Antibody variants against a bacterial BP74 N-terminal domain-containing protein

The target is a BP74 N-terminal domain-containing protein, or one domain of it: MHRPNAPAFFAMTDTDGQPRFIIRIDRVETIEHARNILAGTEKQRIHVRGTIVKRPADYNPGWRYHLHPDSIEFFELSMEVCDAAIQYVEDHLEEVGGSTLPGCYWCPWSSRLVAEVTDEIET

The starting antibody Fv has a heavy (H:) and a light (L:) chain, each numbered sequentially, while target residues carry no prefix: VH: QVQLVQSGAEVKKPGSSVKVSCKASGGIFSIYGLSWVRQAPGQGLEWMGGISIELDLTNYAQKFQGRVTITADESSAYMELSSLRSEDTAVYYCATGDPDIDDPVLAYWGQGTLVTVSS VL: DIQMTQSPSTLSASVGDRVTITCRASQNVSSYFAWYQQKPGKAPNLLIYKVSTLYTGVPSRFSGSGSGTEFTLTISSLQPDDLATYYCQQRVALTTFGQGTKVEVK

This is the structural model for those sequences.
Amino acid sequence: MHRPNAPAFFAMTDTDGQPRFIIRIDRVETIEHARNILAGTEKQRIHVRGTIVKRPADYNPGWRYHLHPDSIEFFELSMEVCDAAIQYVEDHLEEVGGSTLPGCYWCPWSSRLVAEVTDEIET
Amino acid sequence: QVQLVQSGAEVKKPGSSVKVSCKASGGIFSIYGLSWVRQAPGQGLEWMGGISIELDLTNYAQKFQGRVTITADESSAYMELSSLRSEDTAVYYCATGDPDIDDPVLAYWGQGTLVTVSS
Amino acid sequence: DIQMTQSPSTLSASVGDRVTITCRASQNVSSYFAWYQQKPGKAPNLLIYKVSTLYTGVPSRFSGSGSGTEFTLTISSLQPDDLATYYCQQRVALTTFGQGTKVEVK
């Protein structure tokens, strides 16, 4: 079976709907997992992780960075090893990959998916 | 129900290394990580670093970068501090989160391990 | 690094007094903020997380408030069991603790 990746786009935030940060997911299994999170049927592996790309993406306006789509996974718990607030990363982006978030690896534990925005992005 | 049991007190010479162990019980170690926090006599708490078991990832406070190594196996975590100095005399704690709360704060703590560095 | 500064360093109060401890962050830590209690000779205990949420089993006389860079722990009516040192913690980027506030009961 040939099923091309159907890119899907999701909004995440680390407070009550602010800030709003858009991620792109290409892998069908990961897209399905994200949709299960939003439906409430997945309650354990709900936190986003991935590798920071230190340049803007068109689908993620207002931010100087984005998550590499191929690096996106979900996790249940990660202690203070790669956690940083979305705004903190923005404010310290020049330091990311050095002493701040070595390897550009980021696991914003406080972040939550809040919506799928695929239709909004494709307009 | 999570319990963290640490290895016993140690007396070390300057320039040597120490390895403190922390054994987790309660069957949730593979999902969580551990943090290591030390406290010198009469002083405050100082985070040293941590490990995420699920992500197989470690990170360290800048002060300890290059001297501390945190590792884990199936039920235990280990903190090794090298090039010991008298200033490293402290109680060393391991600590972890509570899966029932929506915040990775340090809810469960080991009993502490006194490491004394003296010549 | 984010610096966390507590005040006062030590306070002494009578049973029944209202006690207030403050913690100032060197930069905005949003709601990534917690309080811990450490009784003499014991490991720390989590008291409050997300600024104001009491951890399970913590007495209701404890409360937390604040936002951004200024945070407060309040004990509405001090009890003898509250003799301890109290630490604030940020976790907006890794984590750091405040230097502690020792509470003594007169």

None of these binders has been made or tested; all structures and binding effects are computed predictions.

1. What does H:S52P + H:G97Q do to the starting design, the first reference? Prediction: Affinity decreases. H:S52 in CDR-H2 and H:G97 in CDR-H3 only graze the target. The proline now rests against M79 and V81, and the glutamine hydrogen-bonds to the S78 backbone. However, H:E54 loses F75 and its hydrogen bond to the E76 backbone, and H:I31 leaves E76. These losses may outweigh the gains, though neither swap can be singled out.

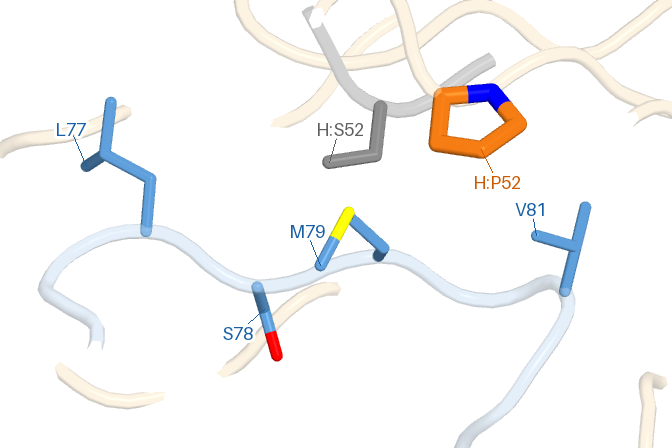
H:S52P near target L77, S78, M79 and V81, with the old side chain in gray, the new one in orange and target residues in blue. The close-ups each come from a single predicted structure, whose polar contacts are dashed; the discussion ignores those that don't recur across predictions.

2. How does H:L55T fare? Prediction: It is a poorer predicted binder. This CDR-H2 leucine lies against R49 and C107, whereas the shorter, more polar threonine hardly reaches R49 and Y105. H:E54 gains a salt bridge to R49 but loses its contacts with F75 and E76. The position probably needs leucine's nonpolar reach.

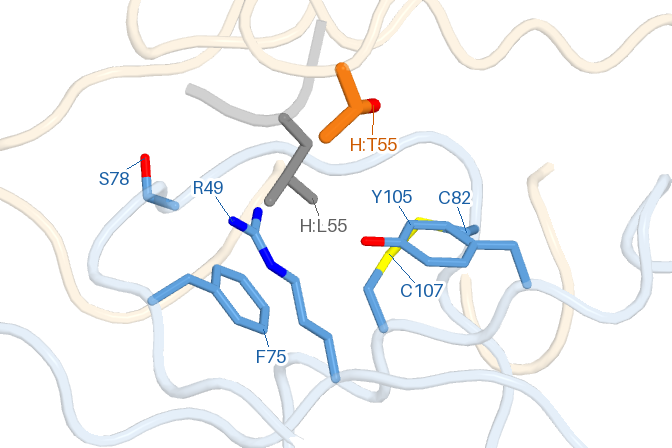
H:L55T with target R49, F75, S78, C82, Y105 and C107.

3. What happens with L:Y32F? Prediction: Affinity is about the same, and the reference stays. Removing the hydroxyl from this CDR-L1 tyrosine costs a hydrogen bond to D14, but the ring still lies against D14, A85 and S110 and now meets T15. The ring seems to matter more than the hydroxyl.

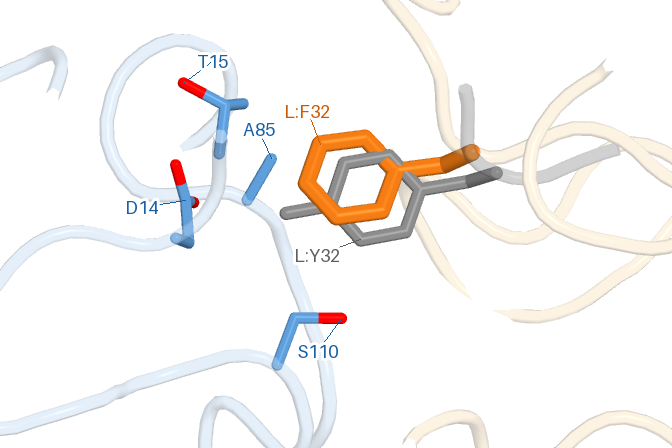
L:Y32F beside target D14, T15, A85 and S110.

4. What is the effect of H:G97Y? Prediction: Binding is expected to change little, and the swap is not kept. Where glycine just brushes M79, tyrosine contacts L77, S78 and W109 and hydrogen-bonds to the S78 backbone, while H:I31 loses E76. There is evidently room for a large side chain, but the contacts do not explain why filling it brings no gain.

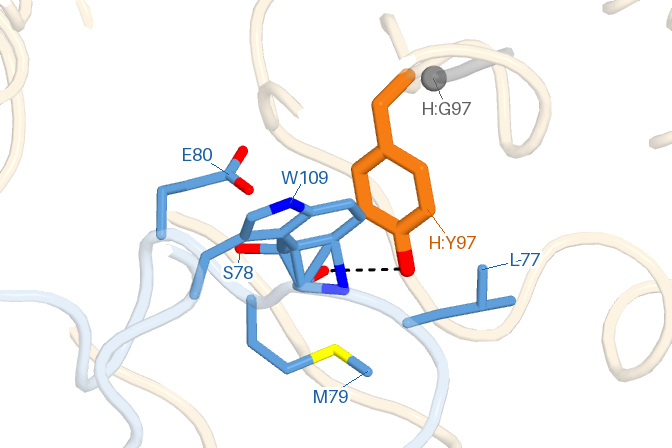
H:G97Y among target L77, S78, M79, E80 and W109.

5. Does H:I31H alter binding? Prediction: Affinity holds roughly level, so the reference stands. In CDR-H1, isoleucine sits against E76 and L77. Histidine keeps the L77 contact and hydrogen-bonds to E76, which looks like an even trade of a nonpolar contact for a polar one.

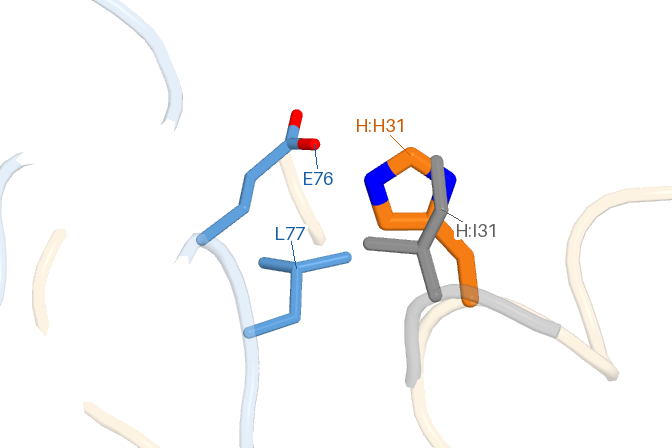
H:I31H next to target E76 and L77.

6. What comes of H:G33D + H:P104S? Prediction: The pair is expected to hurt. Replacing a CDR-H1 glycine that skims M79, the aspartate meets M79 and E80 and hydrogen-bonds to the backbone of E80 and V81. In CDR-H3, serine trades proline's contact with W109 for hydrogen bonds to S78. H:E54 again exchanges F75 and E76 for R49. Placing an acid beside E80 or giving up the proline against W109 could each cost more than the new bonds return.

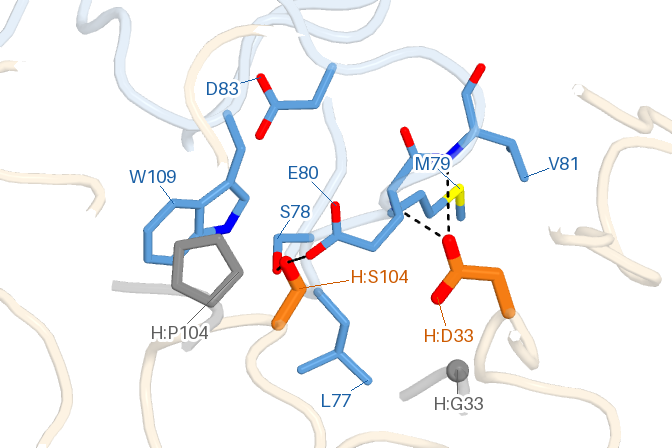
H:G33D + H:P104S with target L77, S78, M79, E80, V81, D83 and W109.

7. And H:S52L + H:P104M? Prediction: Affinity is lower. Leucine makes only faint contact with M79 and V81, doing little more than serine. Methionine keeps W109 and spreads over S78, M79, E80 and D83, while H:E54 shifts to R49 as before. Broader contact is not enough here, perhaps because proline's rigidity shapes CDR-H3 or because leucine crowds CDR-H2.

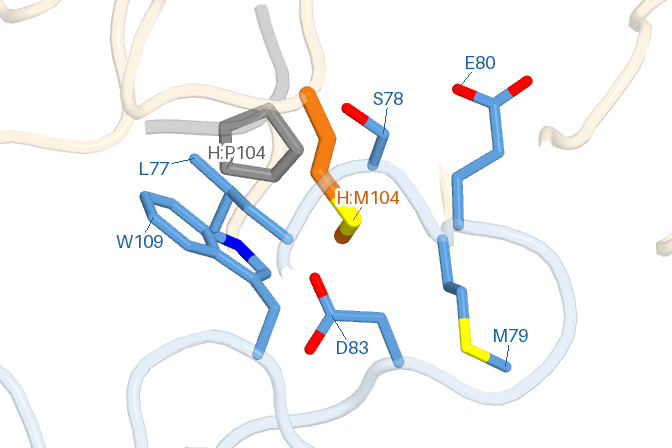
H:P104M against target L77, S78, M79, E80, D83 and W109.

8. What does H:S35P + H:G97K bring? Prediction: Affinity increases, and this variant becomes the reference. Both original residues merely brush M79. Proline, in CDR-H1, now fits against M79 and E80, and lysine lies along L77 and M79. H:L55 also reaches S78 and L:L94 reaches E80, though H:L57 loses C82. Closer packing around M79 may help, as may a positive charge near an acidic loop, but the two swaps cannot be credited separately.

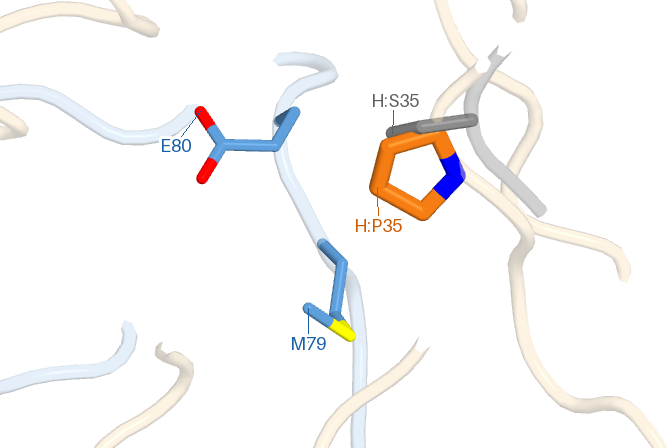
H:S35P beside target M79 and E80.

9. How does L:Y32K + L:A93G compare? Prediction: The pair is predicted to diminish binding. Lysine forms a salt bridge to D14, hydrogen-bonds to S110 and still touches A85, but lacks tyrosine's flat ring. In CDR-L3, glycine gives up most of alanine's contact with Y88, and neighboring L:L94 loses E80 and V81. The new polar bonds apparently cannot make up for the lost packing.

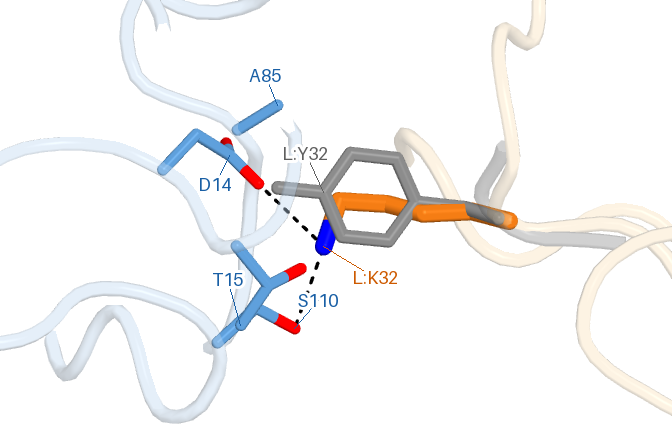
L:Y32K with target D14, T15, A85 and S110.

10. What about H:S52M + H:V105T? Prediction: Affinity falls. In this reference H:S52 rests against V81, whereas methionine only skims R49, L77, V81 and C82. Threonine in CDR-H3 loses valine's faint contact with M79, and H:E54 leaves F75 and E76 for R49. Proline, leucine and methionine at H:52 have all appeared in poorer predicted binders, suggesting that a small serine suits the spot, although each came with a second swap.

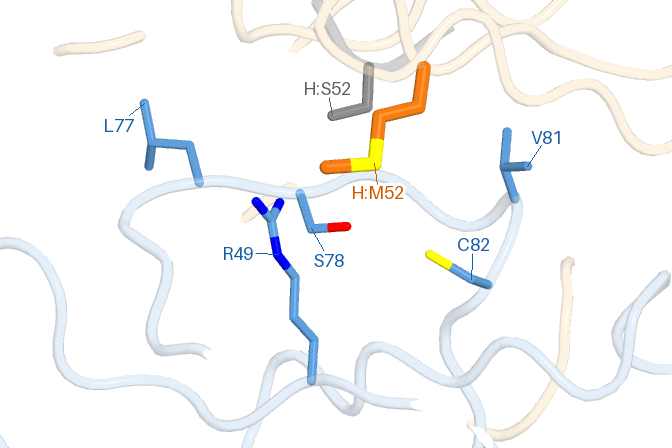
H:S52M near target R49, L77, S78, V81 and C82.

11. What follows from H:E54R + L:Y32T? Prediction: Affinity decreases sharply. The CDR-H2 glutamate touches F75 and E76 and hydrogen-bonds to the backbone of E76 and L77. Arginine loses all of this and brings a positive charge close to the target's R49. Threonine, meanwhile, retains only a trace of contact with S110, abandoning D14 and A85. Charge repulsion on one chain and a missing ring on the other probably both contribute.

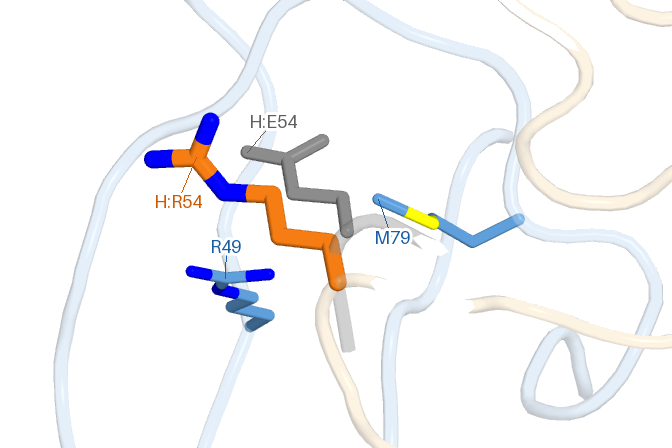
H:E54R with target R49 and M79, the old binder superimposed on the new pose.

12. What does H:I51V + H:L106R do? Prediction: It gives a better predicted binder, which takes over as the reference. At H:51 in CDR-H2, valine grazes V81 just as isoleucine does. In CDR-H3, a leucine that scarcely reaches M79 becomes an arginine that forms a salt bridge with E80. H:L55 loses S78 and H:P104 loses M79. The charge pairing is a plausible source of the gain, though neither swap is tried alone.

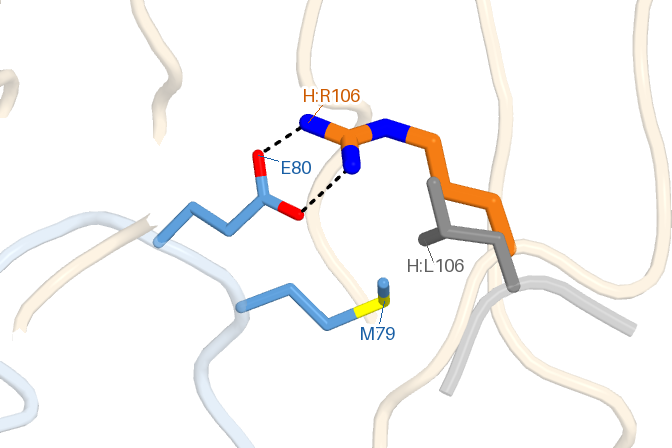
H:L106R beside target M79 and E80.

13. How does H:P35R + L:R91D turn out? Prediction: Affinity is far lower. The new arginine forms a salt bridge to E80 but gives up proline's contact with M79. In CDR-L3, L:R91 pairs with D83 and hydrogen-bonds to S110; aspartate loses both interactions and sets a negative charge near E80. The binder also shifts on the target. Reversing the charge against this acidic patch is a likely cause, although the bulk added at H:35 may share the blame.

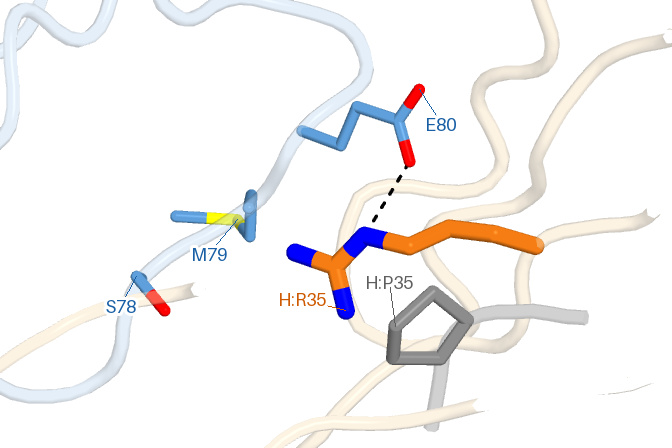
H:P35R with target S78, M79 and E80.

14. Does L:S30Y make a difference? Prediction: Affinity is essentially unchanged, and the swap is left out. This CDR-L1 serine has no lasting contact with the target. Tyrosine reaches Q87, while H:I31 loses E76. A contact at what appears to be the rim of the site seems to add little.

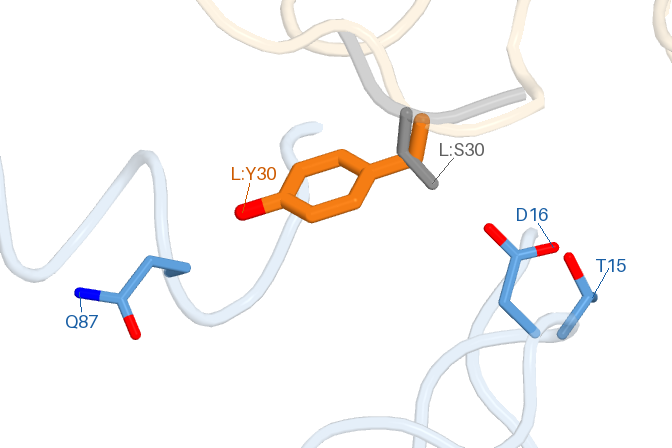
L:S30Y near target T15, D16 and Q87.

15. What results from H:I31P + L:T95V? Prediction: Affinity stays about level, as does the choice of reference. Proline loosens isoleucine's contact with E76, and valine in CDR-L3 sits against E80 much as the similarly shaped threonine does. L:S31 gains a hydrogen bond to D16. Together with H:I31H, this suggests that H:31 is a tolerant position.

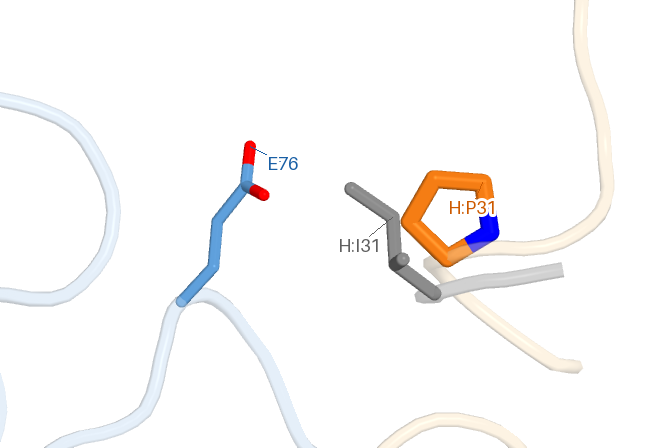
H:I31P next to target E76.

16. What is the effect of H:P104S + H:R106Y? Prediction: The pair is expected to weaken binding. Serine only brushes W109, against which proline sits firmly. Tyrosine touches and hydrogen-bonds to E80 but cannot form arginine's salt bridge, and framework residue H:W47 loses E80. The result fits a preference for positive charge at H:106, but every variant lacking H:P104 is also a poorer predicted binder, so either swap could be responsible.

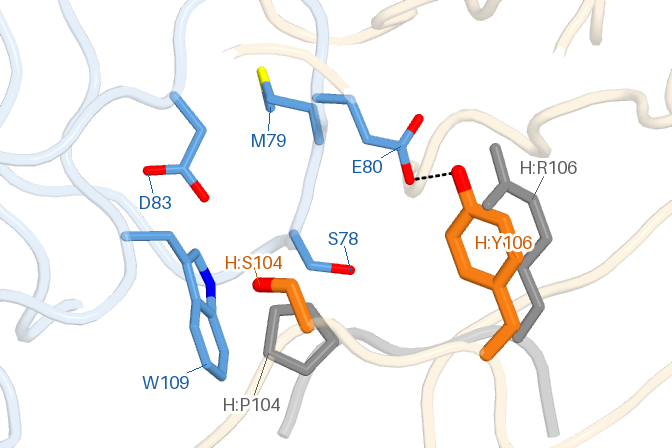
H:P104S + H:R106Y with target S78, M79, E80, D83 and W109.

17. What does H:T58Y do? Prediction: Affinity is higher, and the swap is kept. In CDR-H2, threonine grazes V81, and tyrosine does little more, skimming V81 and P102, so its own contacts do not explain the gain. Nearby, H:S52 and H:L55 settle against M79 and H:E54 pairs with R49, while H:P35 loses M79 and E80 and H:I31 loses E76. The effect may be an indirect reseating of the loop, though the R49 salt bridge also appears in poorer predicted binders.

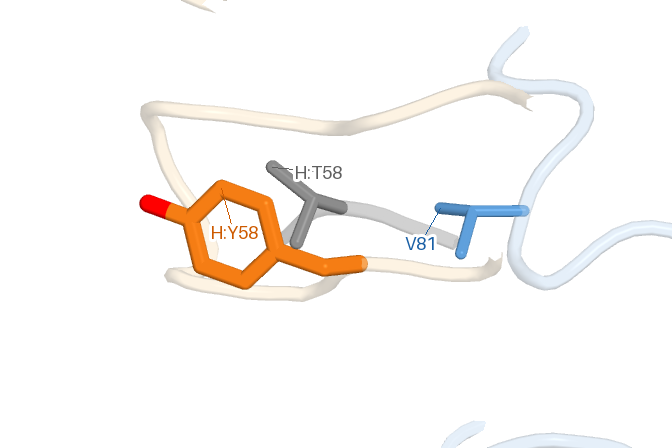
H:T58Y near target V81, the old binder superimposed on the new pose.

The best design is variant 17, which carries H:S35P + H:I51V + H:T58Y + H:G97K + H:L106R and the original light chain. It is a far better predicted binder than the start, with a confidently modelled interface.

Its sequence is: VH: QVQLVQSGAEVKKPGSSVKVSCKASGGIFSIYGLPWVRQAPGQGLEWMGGVSIELDLYNYAQKFQGRVTITADESSAYMELSSLRSEDTAVYYCATKDPDIDDPVRAYWGQGTLVTVSS VL: DIQMTQSPSTLSASVGDRVTITCRASQNVSSYFAWYQQKPGKAPNLLIYKVSTLYTGVPSRFSGSGSGTEFTLTISSLQPDDLATYYCQQRVALTTFGQGTKVEVK

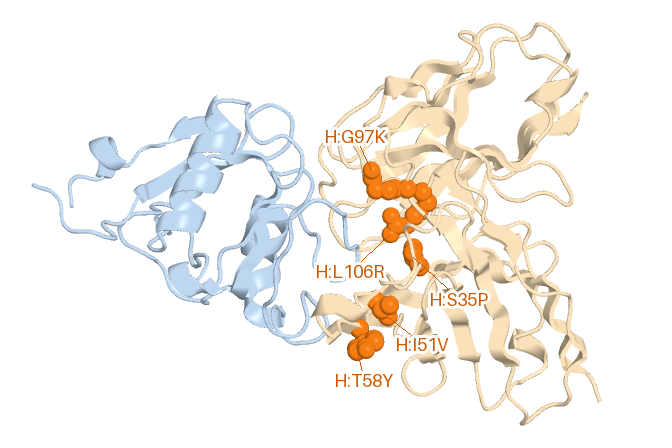
The final complex, with the target in pale blue, the binder in pale orange and side chains that differ from the start as orange spheres.

For this target, the predictions favor a binder that wraps the loop from S78 to A85 and complements its charges. Positive side chains suit the acids: H:R106 pairs with E80 and L:R91 with D83, while H:W47 and L:T95 add hydrogen bonds to E80. On either side, the target's arginines take acidic partners, H:E54 for R49 and H:D102 for R112.

They also favor nonpolar cover from H:L55 and H:L57 over M79, V81, C82 and Y105, with H:P104 and H:K97 against W109. The light chain supplies an aromatic ring at L:32 for D14, A85 and S110, and L:I2, L:V92 and L:A93 meet Y88. H:Y58 helps in the models despite little direct contact, and H:P35 and H:V51 arrive in favorable pairs, whereas H:31 and L:30 look tolerant.

The predictions argue most strongly against variants that put like charges near R49 or E80. They also disfavor shortening H:L55 to threonine and, on evidence from paired swaps only, replacing H:S52 or H:P104 or removing the ring at L:32. Extra contacts alone do not reliably raise predicted affinity.